Tuning a nanobody against the methyltransferase RsmD

The target is RsmD, a bacterial enzyme that methylates a guanine in 16S ribosomal RNA.

Target sequence: MRIIAGKYRSRKLSTLEGLSTRPTLDQVKEAIFNSLGGYLVDMNILDVFGGSGALSLEAISRGARHSTILDSNFAAIEIIKKNASSLGVEEQLTIIHGTYNSILKKLIKEKYDIVFLDPPFRMKVIDELCIFLMENDMIAIGGYIVCEYPKEDIVQKDYDGYRIKLCRRYASSEILILEREN

Starting nanobody: QVQLVESGGGLVQAGGSLRLSCAASGSISGFAGMGWYRQAPGKERELVAAILSDGSTIYADSVKGRFTISRDNAKNTVYLQMNSLKPEDTAVYYCNFGQRIRYDSGSVLQRYWGKGTPVTVSS

Computed backbone of the complex, before any changes:
């Protein structure tokens, strides 16, 4: 797994036990960030299922100001910290160990420019989380919700005040990017 | 309200130089990045260069070493020095200004765009 563009281009990231070896993941990440405009100047990010921190650290590399990263898996939290230290970006991250539903309730007063929703494929929580973020006004106007899920899943895409920026299928997954218009 | 005034575009021969300027005015509260994007006909708007709120800079790979972004904080003005221009640099150049508005419940990034200044680089 590597950073594709920006300040830390080509830097390698540690992953959970080497699981990220597939070229399709890099292709998907590149498509996400290209659809977001390539660079994320001074944006605030929420990464609900952090994993190795790959999405957050790519965003930081592309000019994002800060990312709040959640993960319930302690091994993932340690990998995120290791990767942040390797890049020297610890001060741009808030790394929280905990379940998404408990932590998100504590964040309802915050607004984000981008929220990443990349849960483990077995967790069918995309609709629930989109509704939570929208009902609690956690997305800035012009901001995005970025979702990745198995391409076989049926996911709600029509929300008042949001448009579909991207909906694209890949080998195993579908990417949905919703943009807040108002 | 923030207004942006761009200047410095025009027609130039390949290998030449131009200096773009963008001044932000109005109700400015929280600087959150300022820079330049460009859009060639039939292409998407792309970042050229930006100065972030921490003073660091970012450049598109296609312009590194040729373009230099700078900022006059006192005037809320950003400049783009464009050297060694190529025909591929032909585009409309748009200034972007970001400000972060703080509320009791958090903050929101507001973005403003200039009307654009055309740059044509002839071979």
């Amino acid at each position: 797994m590597r950073i594709i563009a920006g300040k830390y281009r080509s830097r390698k990231l540690s992953t959970l036990e080497g699981l990220s070896t597939r070229p399709t993941l890099d292709q998907v990440k590149e498509a996400i960030f290209n659809s977001l405009g390539g660079y994320l100047v001074d944006m605030n990010i929420l990464d609900v299922f952090g994993g190795s921190g790959a999405l957050s650290l790519e965003a930081i590399s592309r000019g994002a100001r800060h990312s709040t990263i959640l993960d319930s898996n302690f091994a993932a939290i340690e990998i995120i910290k290791k990767n942040a230290s390797s890049l020297g970006v610890e001060e741009q991250l808030t790394i929280i160990h905990g379940t998404y539903n408990s932590i998100l309730k504590k964040l309802i007063k915050e607004k984000y420019d981008i929220v990443f929703l990349d849960p483990p494929f077995r967790m069918k929580v995309i609709d629930e989380l989109c509704i939570f973020l929208m009902e609690n006004d956690m997305i800035a106007i012009g901001g995005y919700i970025v979702c990745e899920y198995p391409k076989e899943d049926i996911v709600q895409k029509d929300y008042d005040g949001y448009r579909i920026k991207l909906c694209r299928r890949y080998a195993s997954s579908e990417i949905l990017i919703l943009e807040r218009e108002n | 309200q923030v207004q942006l005034v761009e200047s410095g575009g025009g027609l130039v021969q390949a290998g030449g130089s131009l200096r773009l300027s963008c001044a932000a005015s109005g109700s400015i509260s929280g600087f959150a990045g300022m820079g330049w994007y460009r859009q060639a006909p039939g292409k998407e708007r792309e970042l050229v260069a930006a100065i972030l709120s921490d003073g660091s800079t970012i450049y598109a790979d296609s312009v590194k070493g040729r373009f230099t972004i700078s900022r006059d904080n006192a005037k809320n003005t950003v400049y783009l020095q464009m050297n060694s221009l190529k025909p591929e640099d032909t585009a409309v150049y748009y200034c972007n200004f970001g400000q972060r508005i703080r509320y009791d419940s958090g903050s929101v990034l507001q973005r403003y765009w200039g009307k654009g200044t055309p740059v044509t680089v002839s071979s």

The site spans two target loops, one carrying Y39, V41 and D42, the other running from K109 to D113, with R65 nearby. Numbering is sequential along each chain, without an antibody scheme. All structures and changes in binding here are predictions, and none has been measured. Each mutant is built on and compared with the baseline, the best design so far. Swaps always name nanobody residues.

We begin with A32S+G106R. In CDR1, A32 rests on target D42, while G106 in CDR3 grazes target K109 and E110. The mutant ranks far worse. It has no reliable pose, so contacts cannot tell us why.

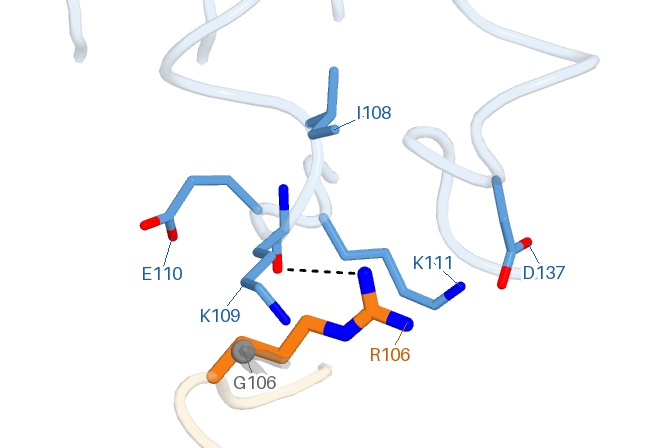
G106R near target K109, E110, K111 and D137, with the old side chain gray, the new one orange and target residues blue. Here and below, any dashes link polar atoms that lie close in one sampled model; the description keeps to bonds found in a majority of the models.

A32S+G33S changes that same alanine and the next glycine, which brushes target V41 and D42. This ranks better and becomes the baseline. S32 hydrogen-bonds to D42 and S33 packs against it, although the nanobody's S53 loses its own bond there. Small hydroxyl side chains plausibly suit this carboxylate.

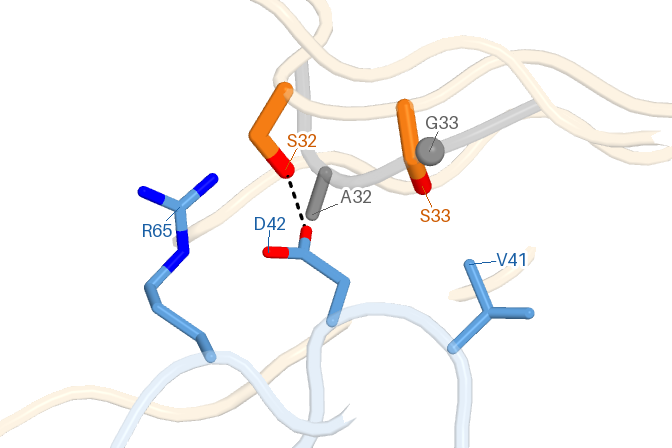
A32S+G33S beside target V41, D42 and R65.

S32R+L109T replaces the serine bonded to target D42 and a CDR3 leucine packed on it. It is predicted to destabilize the complex. R32 forms a salt bridge with D42 but sits near the positive target R65, and T109 makes only glancing contact. Repulsion or lost packing could outweigh the bridge.

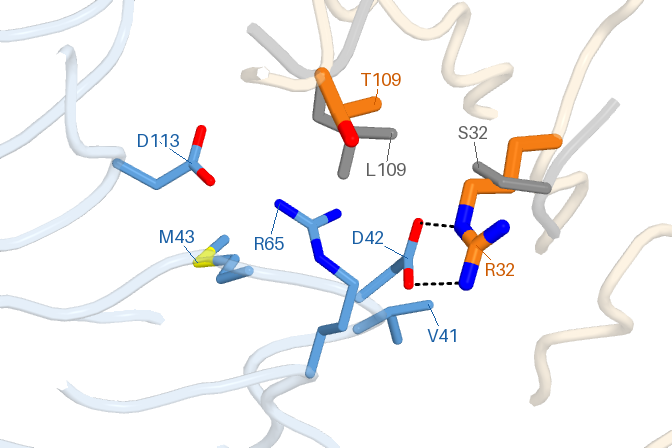
S32R+L109T among target V41, D42, M43, R65 and D113.

With S32N+S33K, both serines contacting target D42 are exchanged. The result ranks far worse. N32 hardly reaches D42, and K33 lies against target V41 without pairing with the acid. Losing the serines' close fit is a likely cause.

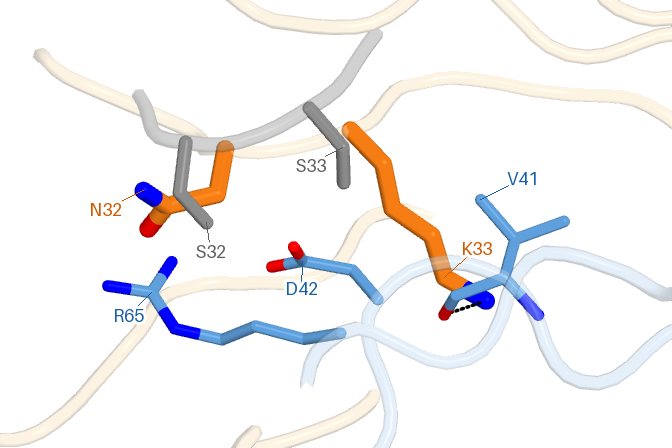
S32N+S33K with target V41, D42 and R65.

L52R+S107T alters two light contacts, CDR2's L52 with target V41 and D42, and CDR3's S107 with target N44 and K111. It ranks worse. R52 bonds to the backbone of target G63, while T107 remains peripheral. A charge may be unwelcome beside V41, but the contacts do not settle it.

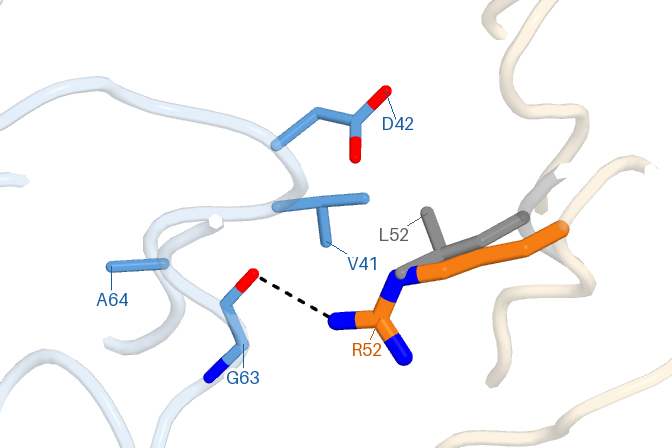
L52R near target V41, D42, G63 and A64.

In L109Q+R111V, the leucine on target D42 goes, along with a CDR3 arginine bonded to the backbone of target V41. The prediction is strong destabilization, with no trustworthy pose. Removing both supports from one loop may be too much.

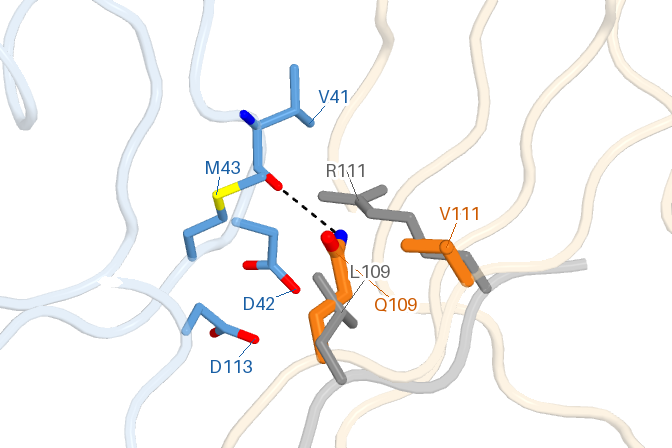
L109Q+R111V beside target V41, D42, M43 and D113.

G106R+R111L combines the glycine near target K109 and E110 with that same backbone-bonding arginine. This mutant ranks worse. R106 bonds to the target backbone at I108 and K109 and forms a salt bridge with D137, but approaches the positive K111. L111 has no lasting contact. Either that loss or the repulsion might offset the gains.

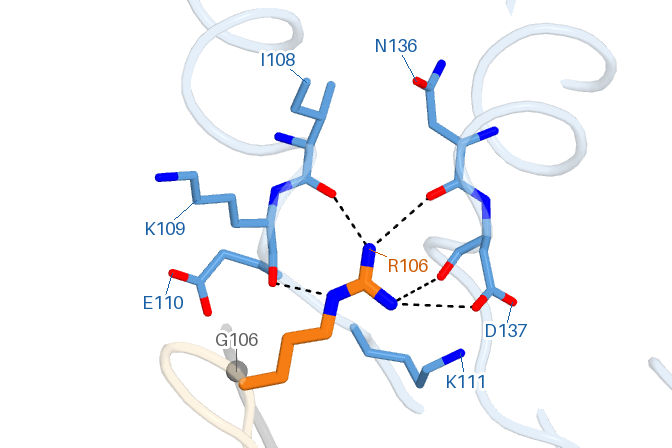
G106R with target I108, K109, E110, K111, N136 and D137.

Q99R+G106R pairs the same glycine swap with a change at CDR3's Q99, which has no steady target contact. It is predicted to stabilize the complex and is carried forward. R106 now hydrogen-bonds to target H66 and T94 and contacts E110, while R99 stays off the target. The nanobody's framework also gains contacts with target S35 and G37, though its R111 loses the bond to V41. Arginine's reach probably helps, but G106R has also appeared in mutants that rank worse, so its partner swap seems to matter.

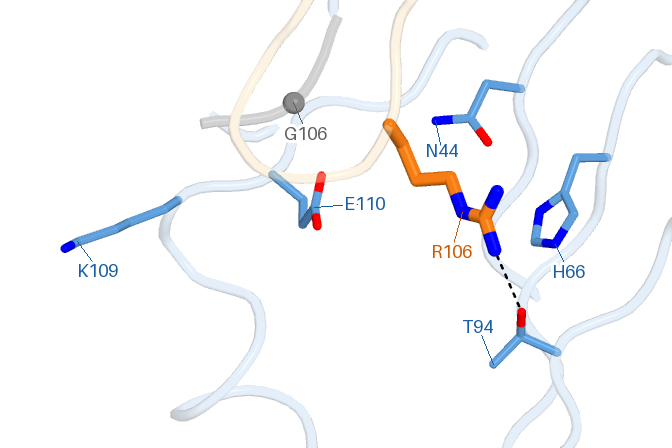
G106R with target N44, H66, T94, K109 and E110.

Next is V108S+R111Q. The nanobody's V108 nestles among target K111, Y112, D113 and A140, and its R111 now only skims V41 and M43. The mutant ranks far worse. S108 keeps just the K111 contact and Q111 brushes M43, suggesting that a small polar residue cannot replace valine's nonpolar packing.

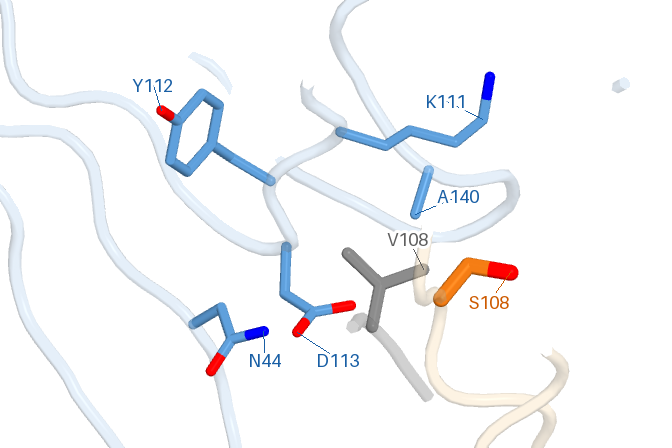
V108S among target N44, K111, Y112, D113 and A140.

T57I+D104G changes a CDR2 threonine with no steady target contact and a CDR3 aspartate lying against target K109 and E110. It ranks better, giving a new baseline. I57 stays off the target and G104 scarcely meets it. Removing a negative charge beside E110 is the likeliest benefit, though the swaps are not tested separately.

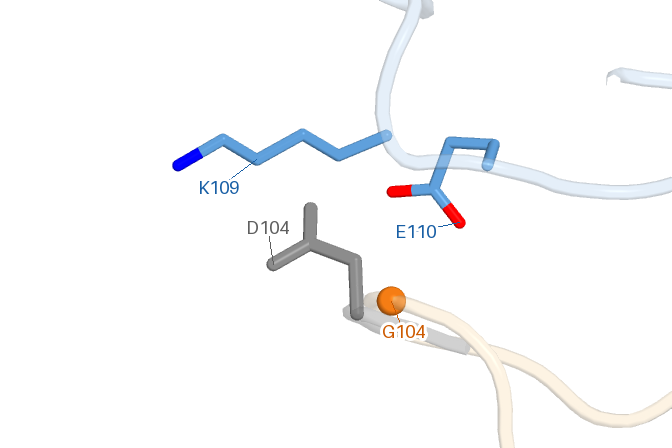
D104G beside target K109 and E110.

Y103S+R106N shortens two CDR3 residues, the tyrosine on target K111 and the arginine contacting target N44 and H66. This is predicted to destabilize the complex. S103 retains little contact, and N106 bonds to E110 and the K111 backbone instead. Those bonds apparently do not repay the lost packing.

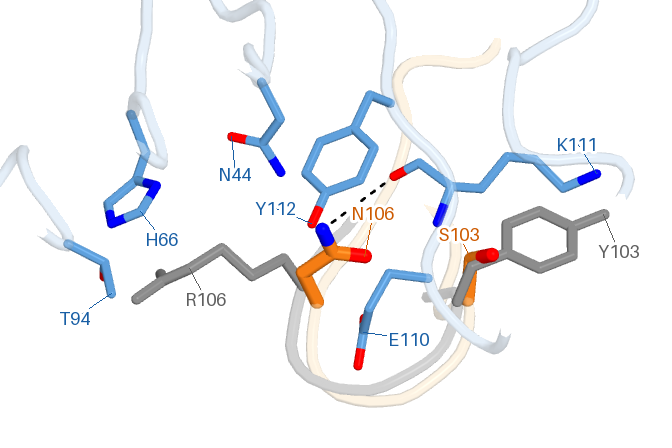
Y103S+R106N with target N44, H66, T94, E110, K111 and Y112.

For S105K+R111E, the starting points are a CDR3 serine hydrogen-bonded to target E110 and an arginine grazing target M43. The mutant ranks far worse and lacks a dependable pose. Lysine might seem a natural partner for E110, but that target residue is flanked by lysines, and the accompanying charge reversal clouds any explanation.

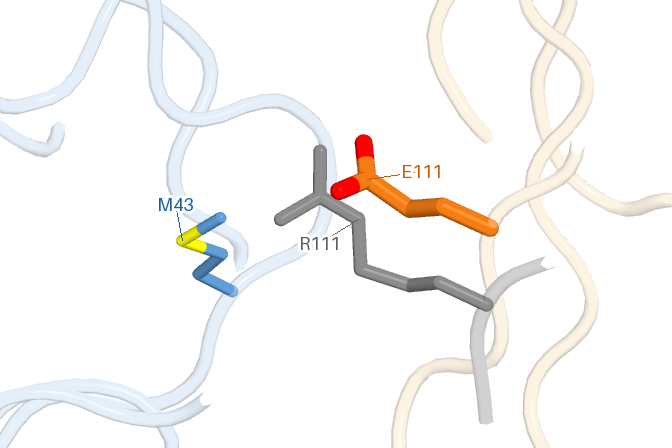
R111E near target M43.

S107A+L109G trims residues that make backbone hydrogen bonds, S107 to target R65 and L109 to target D113, with the leucine also lying on D42. Predicted destabilization is large, and no convincing pose emerges. Glycine may cost packing and loosen the loop that presents those bonds.

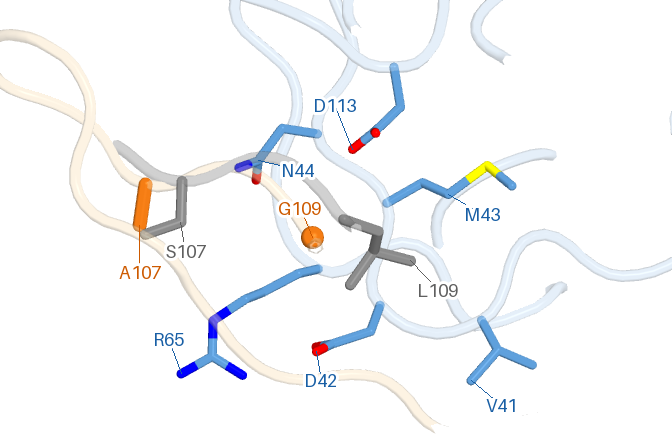
S107A+L109G with target V41, D42, M43, N44, R65 and D113.

I58V+S105N changes the CDR2 isoleucine covering target Y39 and V41, plus the serine bonded to target E110. It ranks far worse. N105 preserves the E110 bonds, but V58 reaches only Y39, and the nanobody's L52 loses D42. Thinner hydrophobic cover may contribute, though these small shifts hardly explain so large a drop.

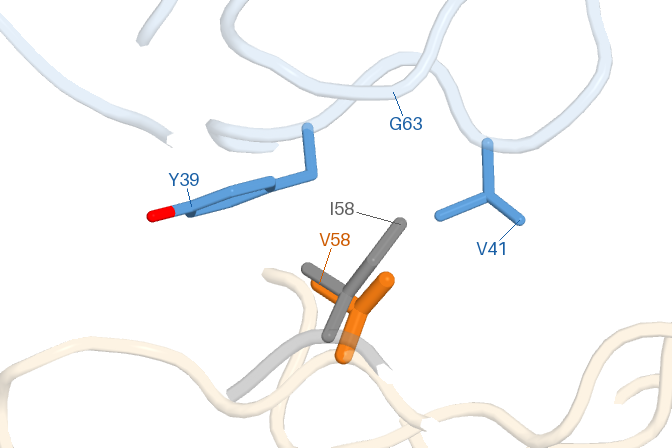
I58V near target Y39, V41 and G63.

S32Y+S105Y puts aromatic rings in place of the serines bonded to target D42 and E110. The complex is predicted to be much less stable. Y32 has no steady contact, and Y105 leans on E110 without hydrogen bonding. Tyrosine probably holds its hydroxyl too far out to substitute.

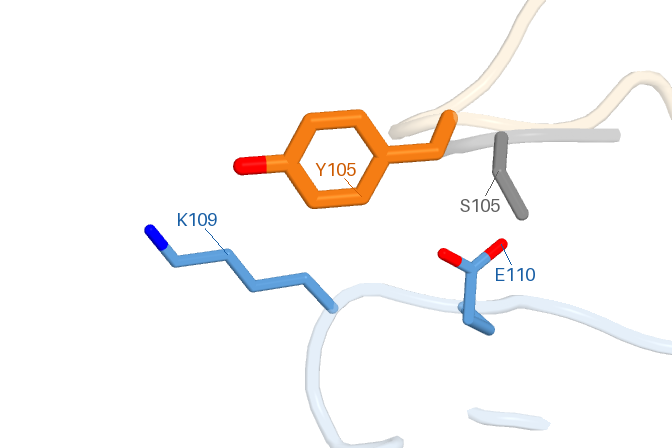
S105Y beside target K109 and E110.

L52F+V108M enlarges the leucine on target V41 and D42 and the valine among target K111, Y112, D113 and A140. This ranks far worse. F52 adds contact with target G63, but M108 keeps only K111, and the nanobody's R100 loses its salt bridge to D42. As with serine at 108, the lost packing suggests that valine's shape matters.

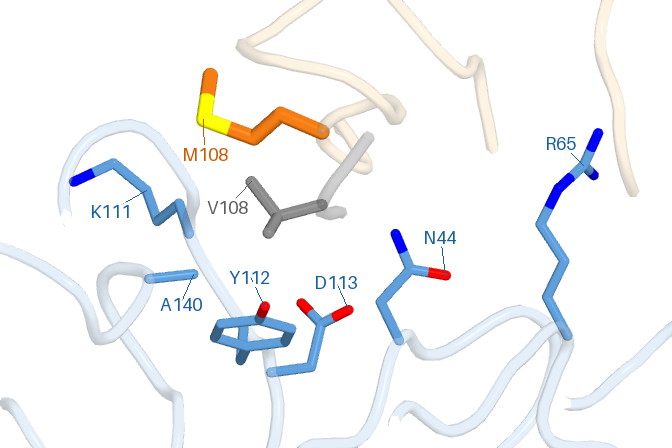
V108M among target N44, R65, K111, Y112, D113 and A140.

The best design is therefore the baseline reached with T57I+D104G. It carries A32S+G33S+T57I+Q99R+D104G+G106R, ranks far better than the start, and has a confidently modelled interface.

Final nanobody: QVQLVESGGGLVQAGGSLRLSCAASGSISGFSSMGWYRQAPGKERELVAAILSDGSIIYADSVKGRFTISRDNAKNTVYLQMNSLKPEDTAVYYCNFGRRIRYGSRSVLQRYWGKGTPVTVSS

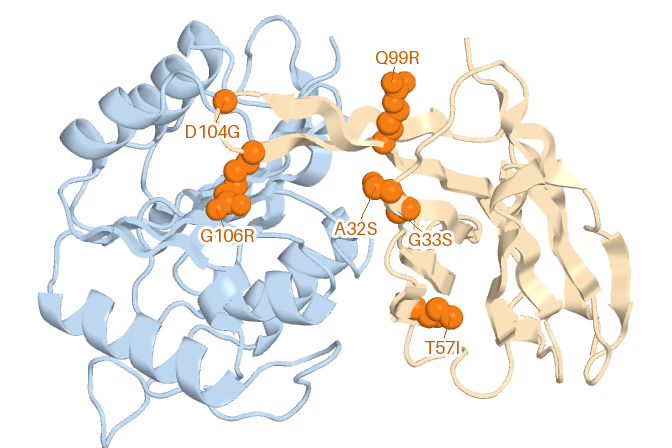
The final complex, target pale blue and nanobody pale orange, with side chains that differ from the start as orange spheres.

For this target, the predictions favor hydrophobic cover over its Y39 and V41, supplied by the nanobody's L47, A50, L52 and I58. Target D42 suits a small hydrogen-bond donor at nanobody position 32, a salt bridge from R100 and packing from L109. At the edges, framework E44 and D61 pair with target K165 and R9.

In CDR3, they favor compact, branched V108 against target K111, Y112, D113 and A140, tyrosine at 103 on K111, serine at 105 for E110, and a long arginine at 106 reaching N44 and H66. The nanobody's S107 and L109 add backbone bonds to target R65 and D113. The predictions argue against an acid at 104, larger residues at 32 or 105, and shrinking 58 or 109. Every mutant replacing the nanobody's R111 also ranks worse, despite its slight final contact. Since all swaps come in pairs, these single-position preferences remain inferences.